User: The target is 3-oxoacyl-[acyl-carrier protein] reductase from leotiomyceta.

Target sequence: MSDKSFQGKVIALTGGGQGIGLATARILASRGAIVSLADSNPATLAEVEKEFKGKGWPVHVEVVDVRKRDSVDNWINTTVGKFGRLDGAANIAGTVGKQLFKAPVAEIDDNDWNLVMGVNVTGTMNCLRAELNHLVDGGSIVNISSTHGSKGDPGCSAYVTSKHAVIGLTKCAARDYGGRGIRVNTVAPGGTKTPLMKNVVGDTPPPATSALKRYGEPEEIGHLIIWLLGPESSFCTGELYRCDGGEFC

Starting minibinder: MSREERRKERIKAMAERQVRMFLDMVEESGSQDEEYAAELLKEYMEIARRAYEKLVASGEDVLGMTEDELQLAFFRKVRAAVREMEAE

In silico complex, binder last:
């Protein structure tokens, strides 16, 4: 037993069916939070719901398309209707599209551009809008960007642009809502060790080049997100927090 | 180690860096179907393997390149590999 620092707090998360989002949700629930999890995959959400209910963790799951305002608004309205409040959120859902590292700017396919911008930028804005309309004073929101939210490489224009834009949304939301004690921050993760890495790459992934000489665990990113959602980061807002094992220092 | 061995090692390191970056971006995306994400990664790993072989075969002076120059050279071979695979 131990840490119940989020007892009774209602936290909404997108991308909560897997990866960093699921890892974050599990830690929050173990600390007493009530979590509302959105994802686009209903089978994944059903598995998560079963796990949480089996552990006695209050949970709501919902299939959400973050590109659609009504889908997001309905999810947040349902969350507040069920649990009476909204104390924080983590906007983790994203996509890389189909052309990652394959197309220079002049060869970008419009449908792929629109998909990436729709999920990563419009989707984050839809979530921020719904969350900020319901968030308690003193609440906290974390957006997920990328180490590529502040740099670029050949062949990744749509993704890189979208992750830069998330940082811009964060800064403006922090300025707009600081007077209510609301904080809005961005986390930029580095390489993490996940089932996808094991399933496709096997036991010998590319060597880590971070200063710590390893990949992170999803829970390590999750701990930073949770610290930013919690009271110990009360003077932190409008900022980008890189958590990448020192890859880009 | 021979000059050619050092050259191949540097190209290999760049290919590994690109696969790692691809994997990192796919992993941080949160809402992707795991099966679809695995297919994206498998496809890119084959592209990267072909790009490695093409850059080795090119004879380009890789050891004289900066990291940025090498990354761009590798990207050009990625594009060649994509075109090759689309023609198959």
């Amino acid at each position: 037993m131990s840490d119940k620092s989020f007892q009774g707090k209602v936290i909404a998360l997108t991308g909560g069916g897997q990866g960093i989002g699921l890892a974050t949700a599990r830690i929050l629930a173990s600390r007493g939070a009530i979590v509302s999890l959105a994802d686009s995959n209903p089978a994944t959400l059903a598995e998560v719901e079963k796990e949480f209910k089996g552990k006695g963790w209050p949970v709501h799951v919902e299939v959400v398309d973050v590109r659609k305002r009504d889908s997001v608004d309905n999810w947040i309205n349902t969350t507040v209707g069920k649990f009476g409040r909204l104390d924080g959120a983590a906007n983790i859902a994203g996509t890389v599209g189909k052309q990652l590292f394959k197309a220079p700017v002049a060869e970008i396919d419009d449908n792929d551009w629109n998909l990436v911008m729709g999920v990563n930028v419009t989707g984050t804005m839809n979530c921020l809008r719904a969350e900020l309309n319901h968030l308690v004073d003193g609440g906290s929101i974390v957006n997920i960007s990328s180490t590529h939210g502040s740099k670029g490489d050949p062949g990744c224009s749509a993704y890189v642009t979208s992750k830069h834009a998330v940082i811009g949304l964060t800064k403006c939301a922090a300025r707009d809502y600081g007077g209510r004690g609301i904080r809005v921050n961005t986390v930029a993760p580095g390489g993490t060790k996940t089932p996808l890495m094991k399933n496709v790459v096997g036991d010998t992934p590319p060597p880590a080049t971070s200063a710590l000489k390893r990949y992170g665990e999803p829970e390590e990113i999750g701990h930073l997100i949770i610290w930013l959602l919690g009271p110990e980061s009360s003077f932190c807002t409008g900022e980008l927090y890189r958590c990448d094992g020192g890859e880009f220092c | 180690m021979s000059r050619e061995e050092r050259r191949k090692e540097r190209i290999k390191a760049m290919a590994e860096r690109q696969v790692r970056m691809f994997l990192d971006m796919v992993e941080e995306s949160g809402s992707q179907d795991e099966e679809y994400a695995a297919e994206l990664l498998k496809e890119y790993m084959e592209i990267a393997r072909r790009a490695y072989e093409k850059l080795v075969a090119s004879g380009e002076d890789v050891l004289g390149m900066t990291e940025d120059e090498l990354q761009l050279a590798f990207f050009r071979k990625v594009r060649a590999a994509v075109r090759e695979m689309e023609a198959e």

All structures and effects on binding are computed by a model, not measured.

The first mutation is A37Y, at a binder alanine that touches the target's Leu196. What happens?

Reply: Predicted binding is about the same, so the starting design stays. Tyr37 meets the target's Val96 and hydrogen-bonds to its Thr95, while the binder's Ser31 loses a bond to target Gly94. Gains and losses may cancel.

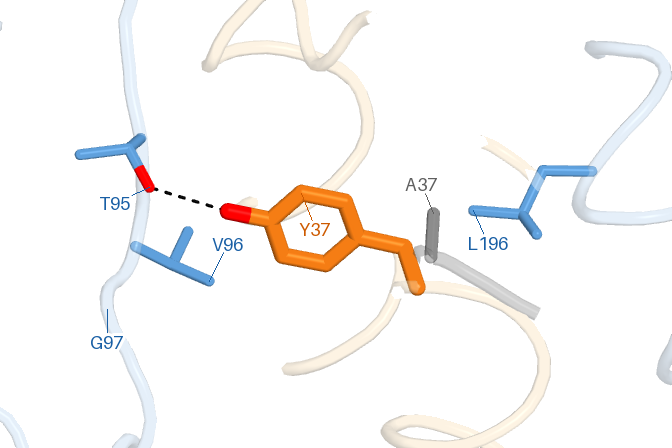
A37Y, with the old side chain gray, the new one orange, and target residues Thr95, Val96, Gly97 and Leu196 blue. Dashes in these pictures mark polar contacts in a single prediction; the description keeps to bonds found in a majority of the models.

User: What about L41F? The leucine rests against the target's Val200.

Reply: The predicted effect is neutral. Phe41 reaches both Val200 and Val201 of the target, but the binder's loop loses hydrogen bonds at Gly30 and Ser31, perhaps offsetting the added hydrophobic contact.

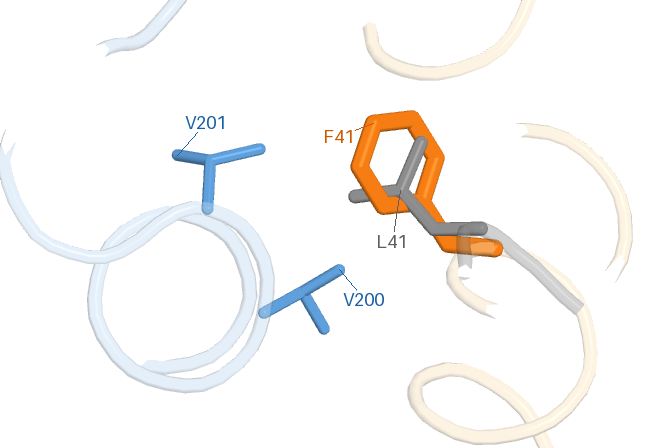
L41F beside the target's Val200 and Val201.

User: E28W replaces a first-helix glutamate that hydrogen-bonds to the target's Ser146 and Tyr159. How does it fare?

Reply: Predicted binding hardly moves. Trp28 gives up those bonds and lies against the target's Ile20 and Pro189, suggesting that a large nonpolar surface can substitute for them.

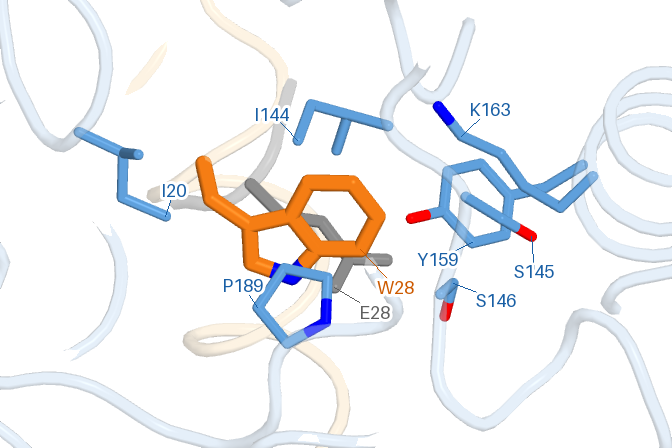
E28W among target residues including Ile20, Ser146, Tyr159 and Pro189.

User: Next is Q32Y/V78L. The binder's Gln32 hydrogen-bonds to target Thr95 and, through its backbone, to target Gln18, while its Val78 only grazes target Phe101.

Reply: No real change is predicted. Tyr32 trades the Thr95 bond for contact with the target's Gly15, Asp39 and Ser40, and its backbone bonds to target Gln18 and Asn41. Neighbouring loop bonds are lost, which may balance that, and Leu78 remains peripheral.

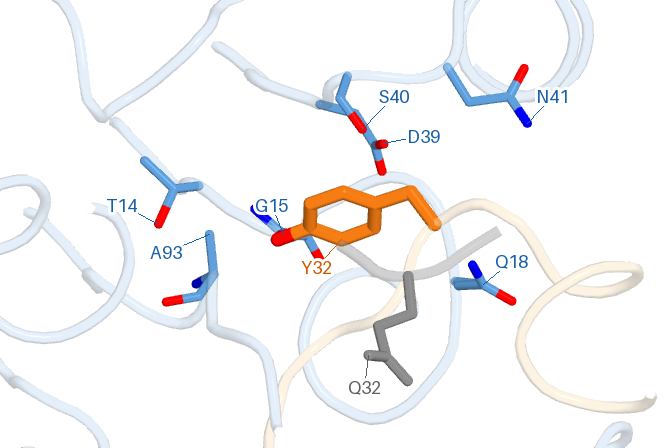
Q32Y with target residues including Gly15, Gln18, Asp39, Ser40 and Asn41.

User: And E16D/R79K? The glutamate lies against the target's Pro206 and Pro207, and the arginine touches target Pro104 and forms a salt bridge with target Glu107.

Reply: This design is predicted to bind much like the start, so it is not kept. Both replacements preserve charge and partners, which probably explains the tie.

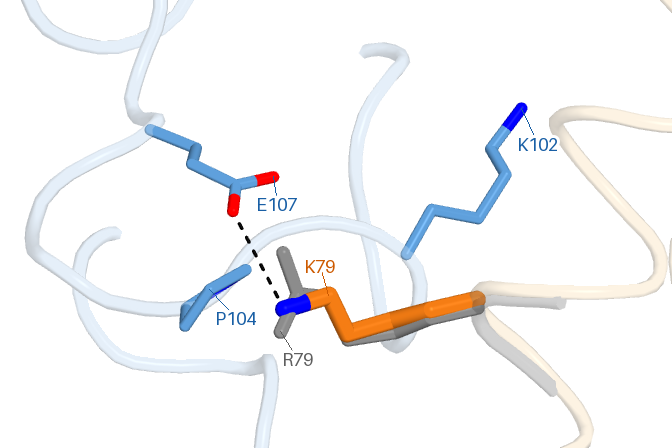
R79K near the target's Lys102, Pro104 and Glu107.

User: What if E16I puts a hydrophobic residue beside those same target prolines, Pro206 and Pro207?

Reply: The predicted effect is again neutral. Ile16 touches only Pro206, which the binder's Val19 no longer reaches. A negative charge seems dispensable here.

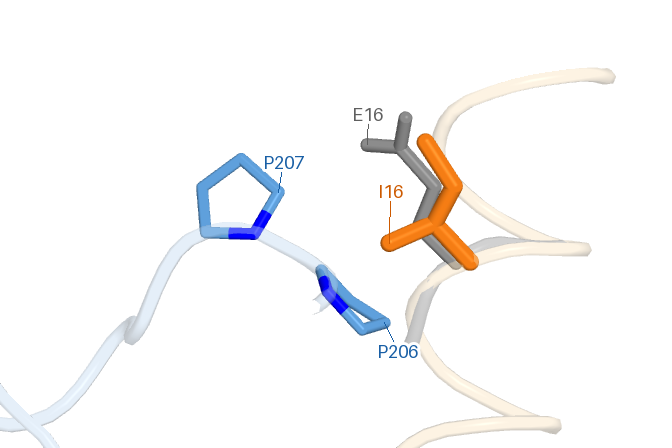
E16I next to the target's Pro206 and Pro207.

User: E27Q changes a first-helix glutamate that hydrogen-bonds to the target's Thr194 and touches its Leu196. What is the result?

Reply: It is predicted to boost binding, and this becomes the best design so far. Gln27 keeps the Thr194 bond and adds one to the backbone of target Thr192. Unlike a carboxylate, an amide can donate a hydrogen bond to a backbone carbonyl, a likely reason for the gain. Elsewhere, binder Arg17 gains a salt bridge with target Asp153, and binder Ser29 loses its backbone bond to target Gly94.

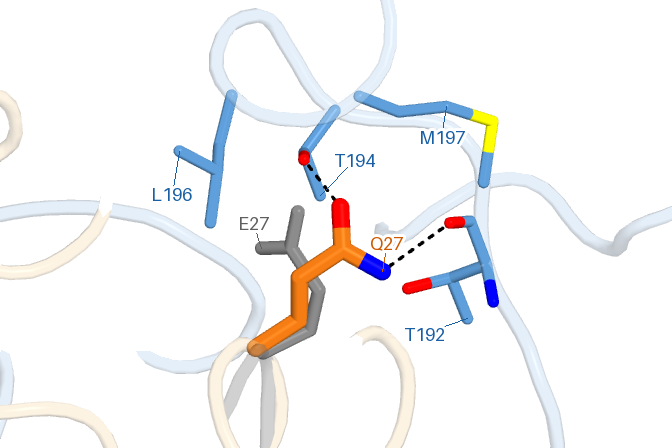
E27Q with the target's Thr192, Thr194, Leu196 and Met197.

User: With Gln27 carried forward, what does D24E do? The aspartate sits against the target's Gly191.

Reply: It leaves predicted binding essentially unchanged. The longer Glu24 also reaches target Gly190, but forms no new hydrogen bond or salt bridge, so the reach apparently adds little.

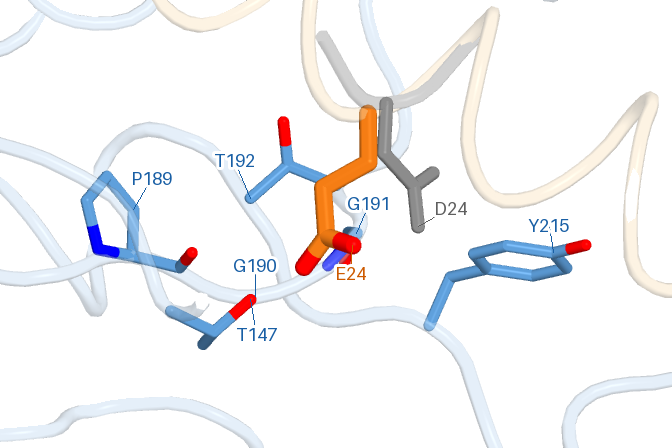
D24E near target residues including Gly190 and Gly191.

User: Q27N/Y44K shortens the amide bonded to the target's Thr192 and Thr194, and replaces a second-helix tyrosine that leans on target Phe101. Does it matter?

Reply: Very little, by the prediction, and neither mutation is kept. Asn27 holds the same hydrogen bonds, consistent with the amide mattering more than its length. Lys44 scarcely reaches Phe101, a loss the pair seems to tolerate.

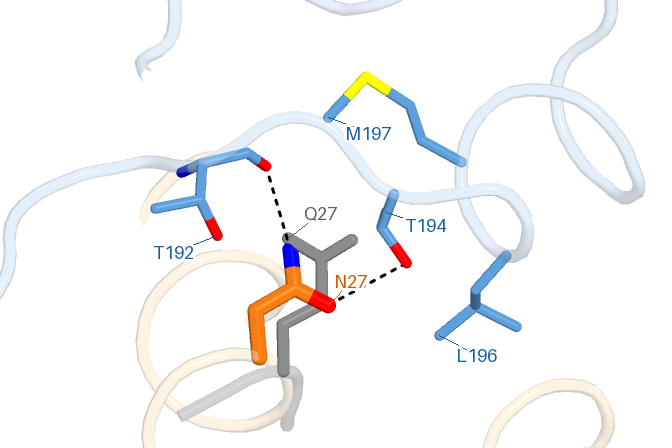
Q27N with the target's Thr192, Thr194, Leu196 and Met197.

User: How about R79K alone, at the third-helix arginine contacting the target's Pro104 and Glu107?

Reply: Predicted binding matches the best design so far. Lys79 retains the proline contact and the salt bridge, so either positive side chain seems to serve.

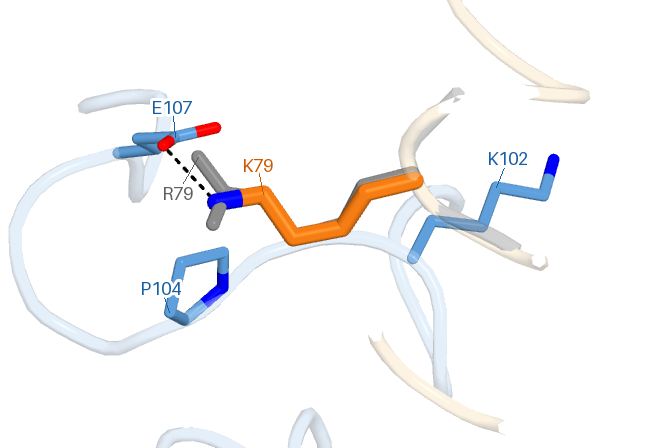
R79K alongside the target's Lys102, Pro104 and Glu107.

User: K42R alters a second-helix lysine touching the target's Val200. What follows?

Reply: The predicted effect is negligible. Arg42 touches the same valine, probably because both side chains offer a similar hydrocarbon stem.

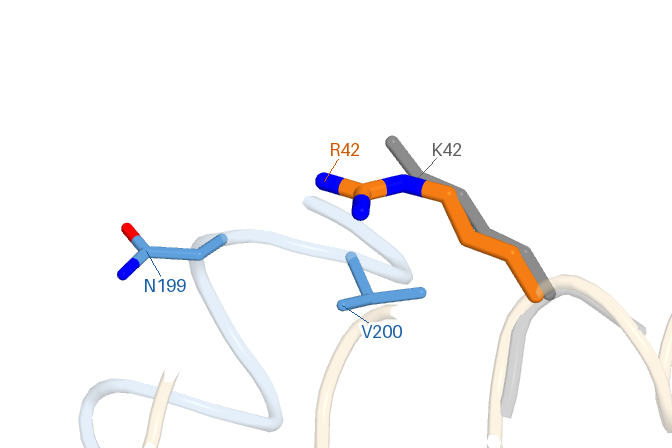
K42R beside the target's Asn199 and Val200.

User: And F22H, where the phenylalanine nestles against the target's Leu100 and Phe101?

Reply: Binding is expected to stay level, so Phe22 remains. His22 meets the same residues, suggesting that a smaller, more polar ring can still cover this patch.

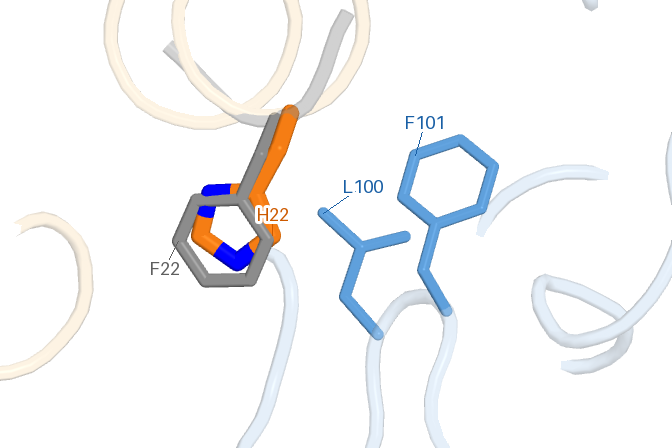
F22H against the target's Leu100 and Phe101.

User: Next is E16D/S31G. The binder's Glu16 now touches target Pro207. In its loop, Ser31 bonds through its backbone to target Ser40 and through its hydroxyl to the backbone of target Gly94.

Reply: The predicted effect is positive, and both mutations join Gln27 in the best design so far. Asp16 contacts the target's Pro206 and Pro207. Gly31 keeps the Ser40 bond, and its neighbour Gly30 gains backbone-to-backbone bonds with target Ile92 and Gly94. Glycine's flexibility may let the loop settle closer. Earlier designs altering position 16 were neutral, but S31G is not tested alone, so the credit belongs to the pair.

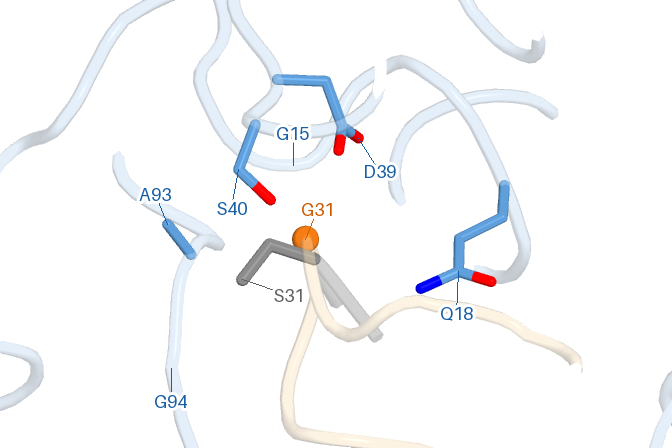
S31G among target residues including Gln18, Ser40 and Gly94.

User: What does Q32M do to that design? The glutamine touches and hydrogen-bonds to the target's Thr95, and its backbone bonds to target Gln18.

Reply: This mutation is predicted to boost binding and is carried forward. Met32 keeps the backbone bond and, without the side-chain bond, lies along the target's Thr95 and Val96. A flexible nonpolar chain plausibly suits their methyl groups, whereas the bulkier tyrosine tried earlier lay against other residues.

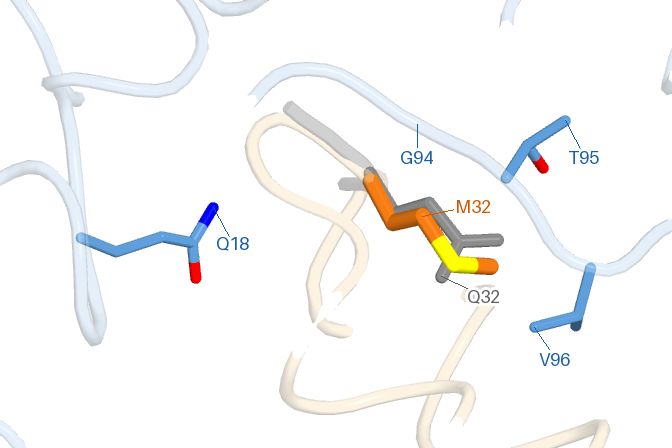
Q32M with the target's Gln18, Gly94, Thr95 and Val96.

User: Consider M25F/E28L. The methionine contacts the target's Leu100, Phe101, His148 and Tyr159, and the glutamate hydrogen-bonds to its Ser146 and Tyr159.

Reply: Together they are predicted to diminish binding, and both are dropped. Phe25 keeps the same neighbours, while Leu28 touches target Ser146 and Pro189 without the hydrogen bonds. E28W lost those bonds harmlessly, so their loss is not a full explanation. Leucine may compensate less than tryptophan, or the rigid Phe25 may fit less well; this design cannot separate the two.

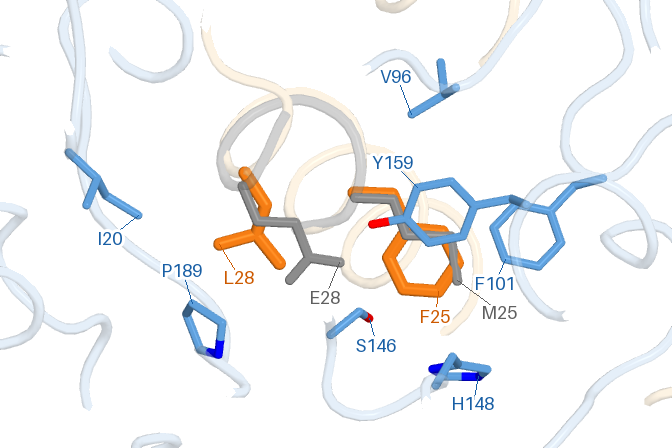
M25F/E28L among target residues including Phe101, Ser146, His148, Tyr159 and Pro189.

User: What about V26L, at a first-helix valine touching the target's Val96?

Reply: No appreciable shift in binding is predicted. Leu26 adds contact with target Leu196, but the binder's Met45 loses target Val201, possibly an even trade.

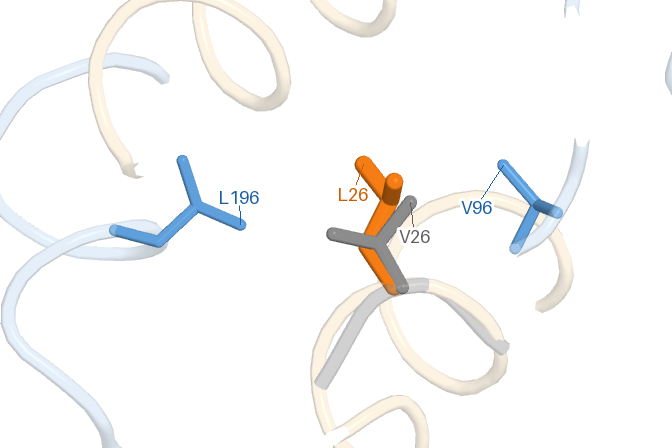
V26L with the target's Val96 and Leu196.

User: In D24E/Y36E, the aspartate adjoins the target's Gly191 and the second-helix tyrosine rests on its Lys98. How does the pair do?

Reply: The predicted effect is neutral, so the best design so far stands. Glu24 hydrogen-bonds to target Thr147, and Glu36 forms a salt bridge with Lys98. The contacts do not explain why these additions bring no gain.

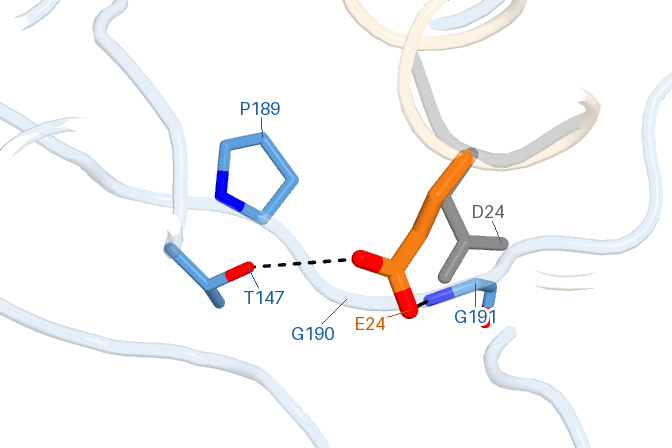
D24E near the target's Thr147, Pro189, Gly190 and Gly191.

User: G30L changes the loop glycine whose backbone bonds to the target's Ile92 and Gly94. What happens?

Reply: The predicted effect is strongly negative, and Gly30 stays. Leu30 touches the target's Gly15, Ile20 and Ile92 and makes a backbone bond to its Gln18, but loses the glycine's bonds, although binder Gly31 picks up one to Gly94. The side chain probably pushes the loop out of its close fit.

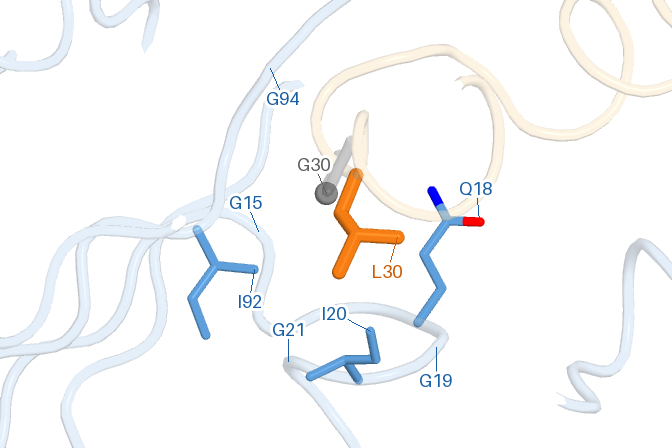
G30L among target residues including Gly15, Gln18, Ile20, Ile92 and Gly94.

User: Which design is best overall?

Reply: It is E16D/E27Q/S31G/Q32M, predicted to bind far better than the start: MSREERRKERIKAMADRQVRMFLDMVQESGGMDEEYAAELLKEYMEIARRAYEKLVASGEDVLGMTEDELQLAFFRKVRAAVREMEAE

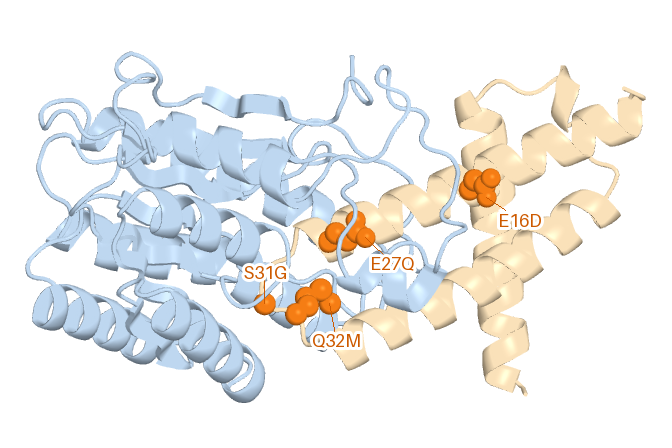
The whole final complex, with the target pale blue, the binder pale orange and side chains that differ from the start as orange spheres.

User: What does this target want from a binder?

Reply: The predictions favor an amide at binder position 27, bonding to the target's Thr192 and Thr194, followed by a close-fitting loop. That loop has glycine at 30, glycine at 31 (favored together with Asp16), and a flexible nonpolar methionine at 32 against target Thr95 and Val96.

In the modelled interface, the binder's ring at 22 and its Met25 cover target Leu100 and Phe101, its Glu28 bonds to target Ser146 and Tyr159, and a positive residue at 79 pairs with target Glu107. Larger side chains at binder positions 24, 26, 37, 41 and 42 bring no predicted benefit. The predictions disfavor combining Phe25 with Leu28 and, most of all, placing a bulky residue such as leucine at 30.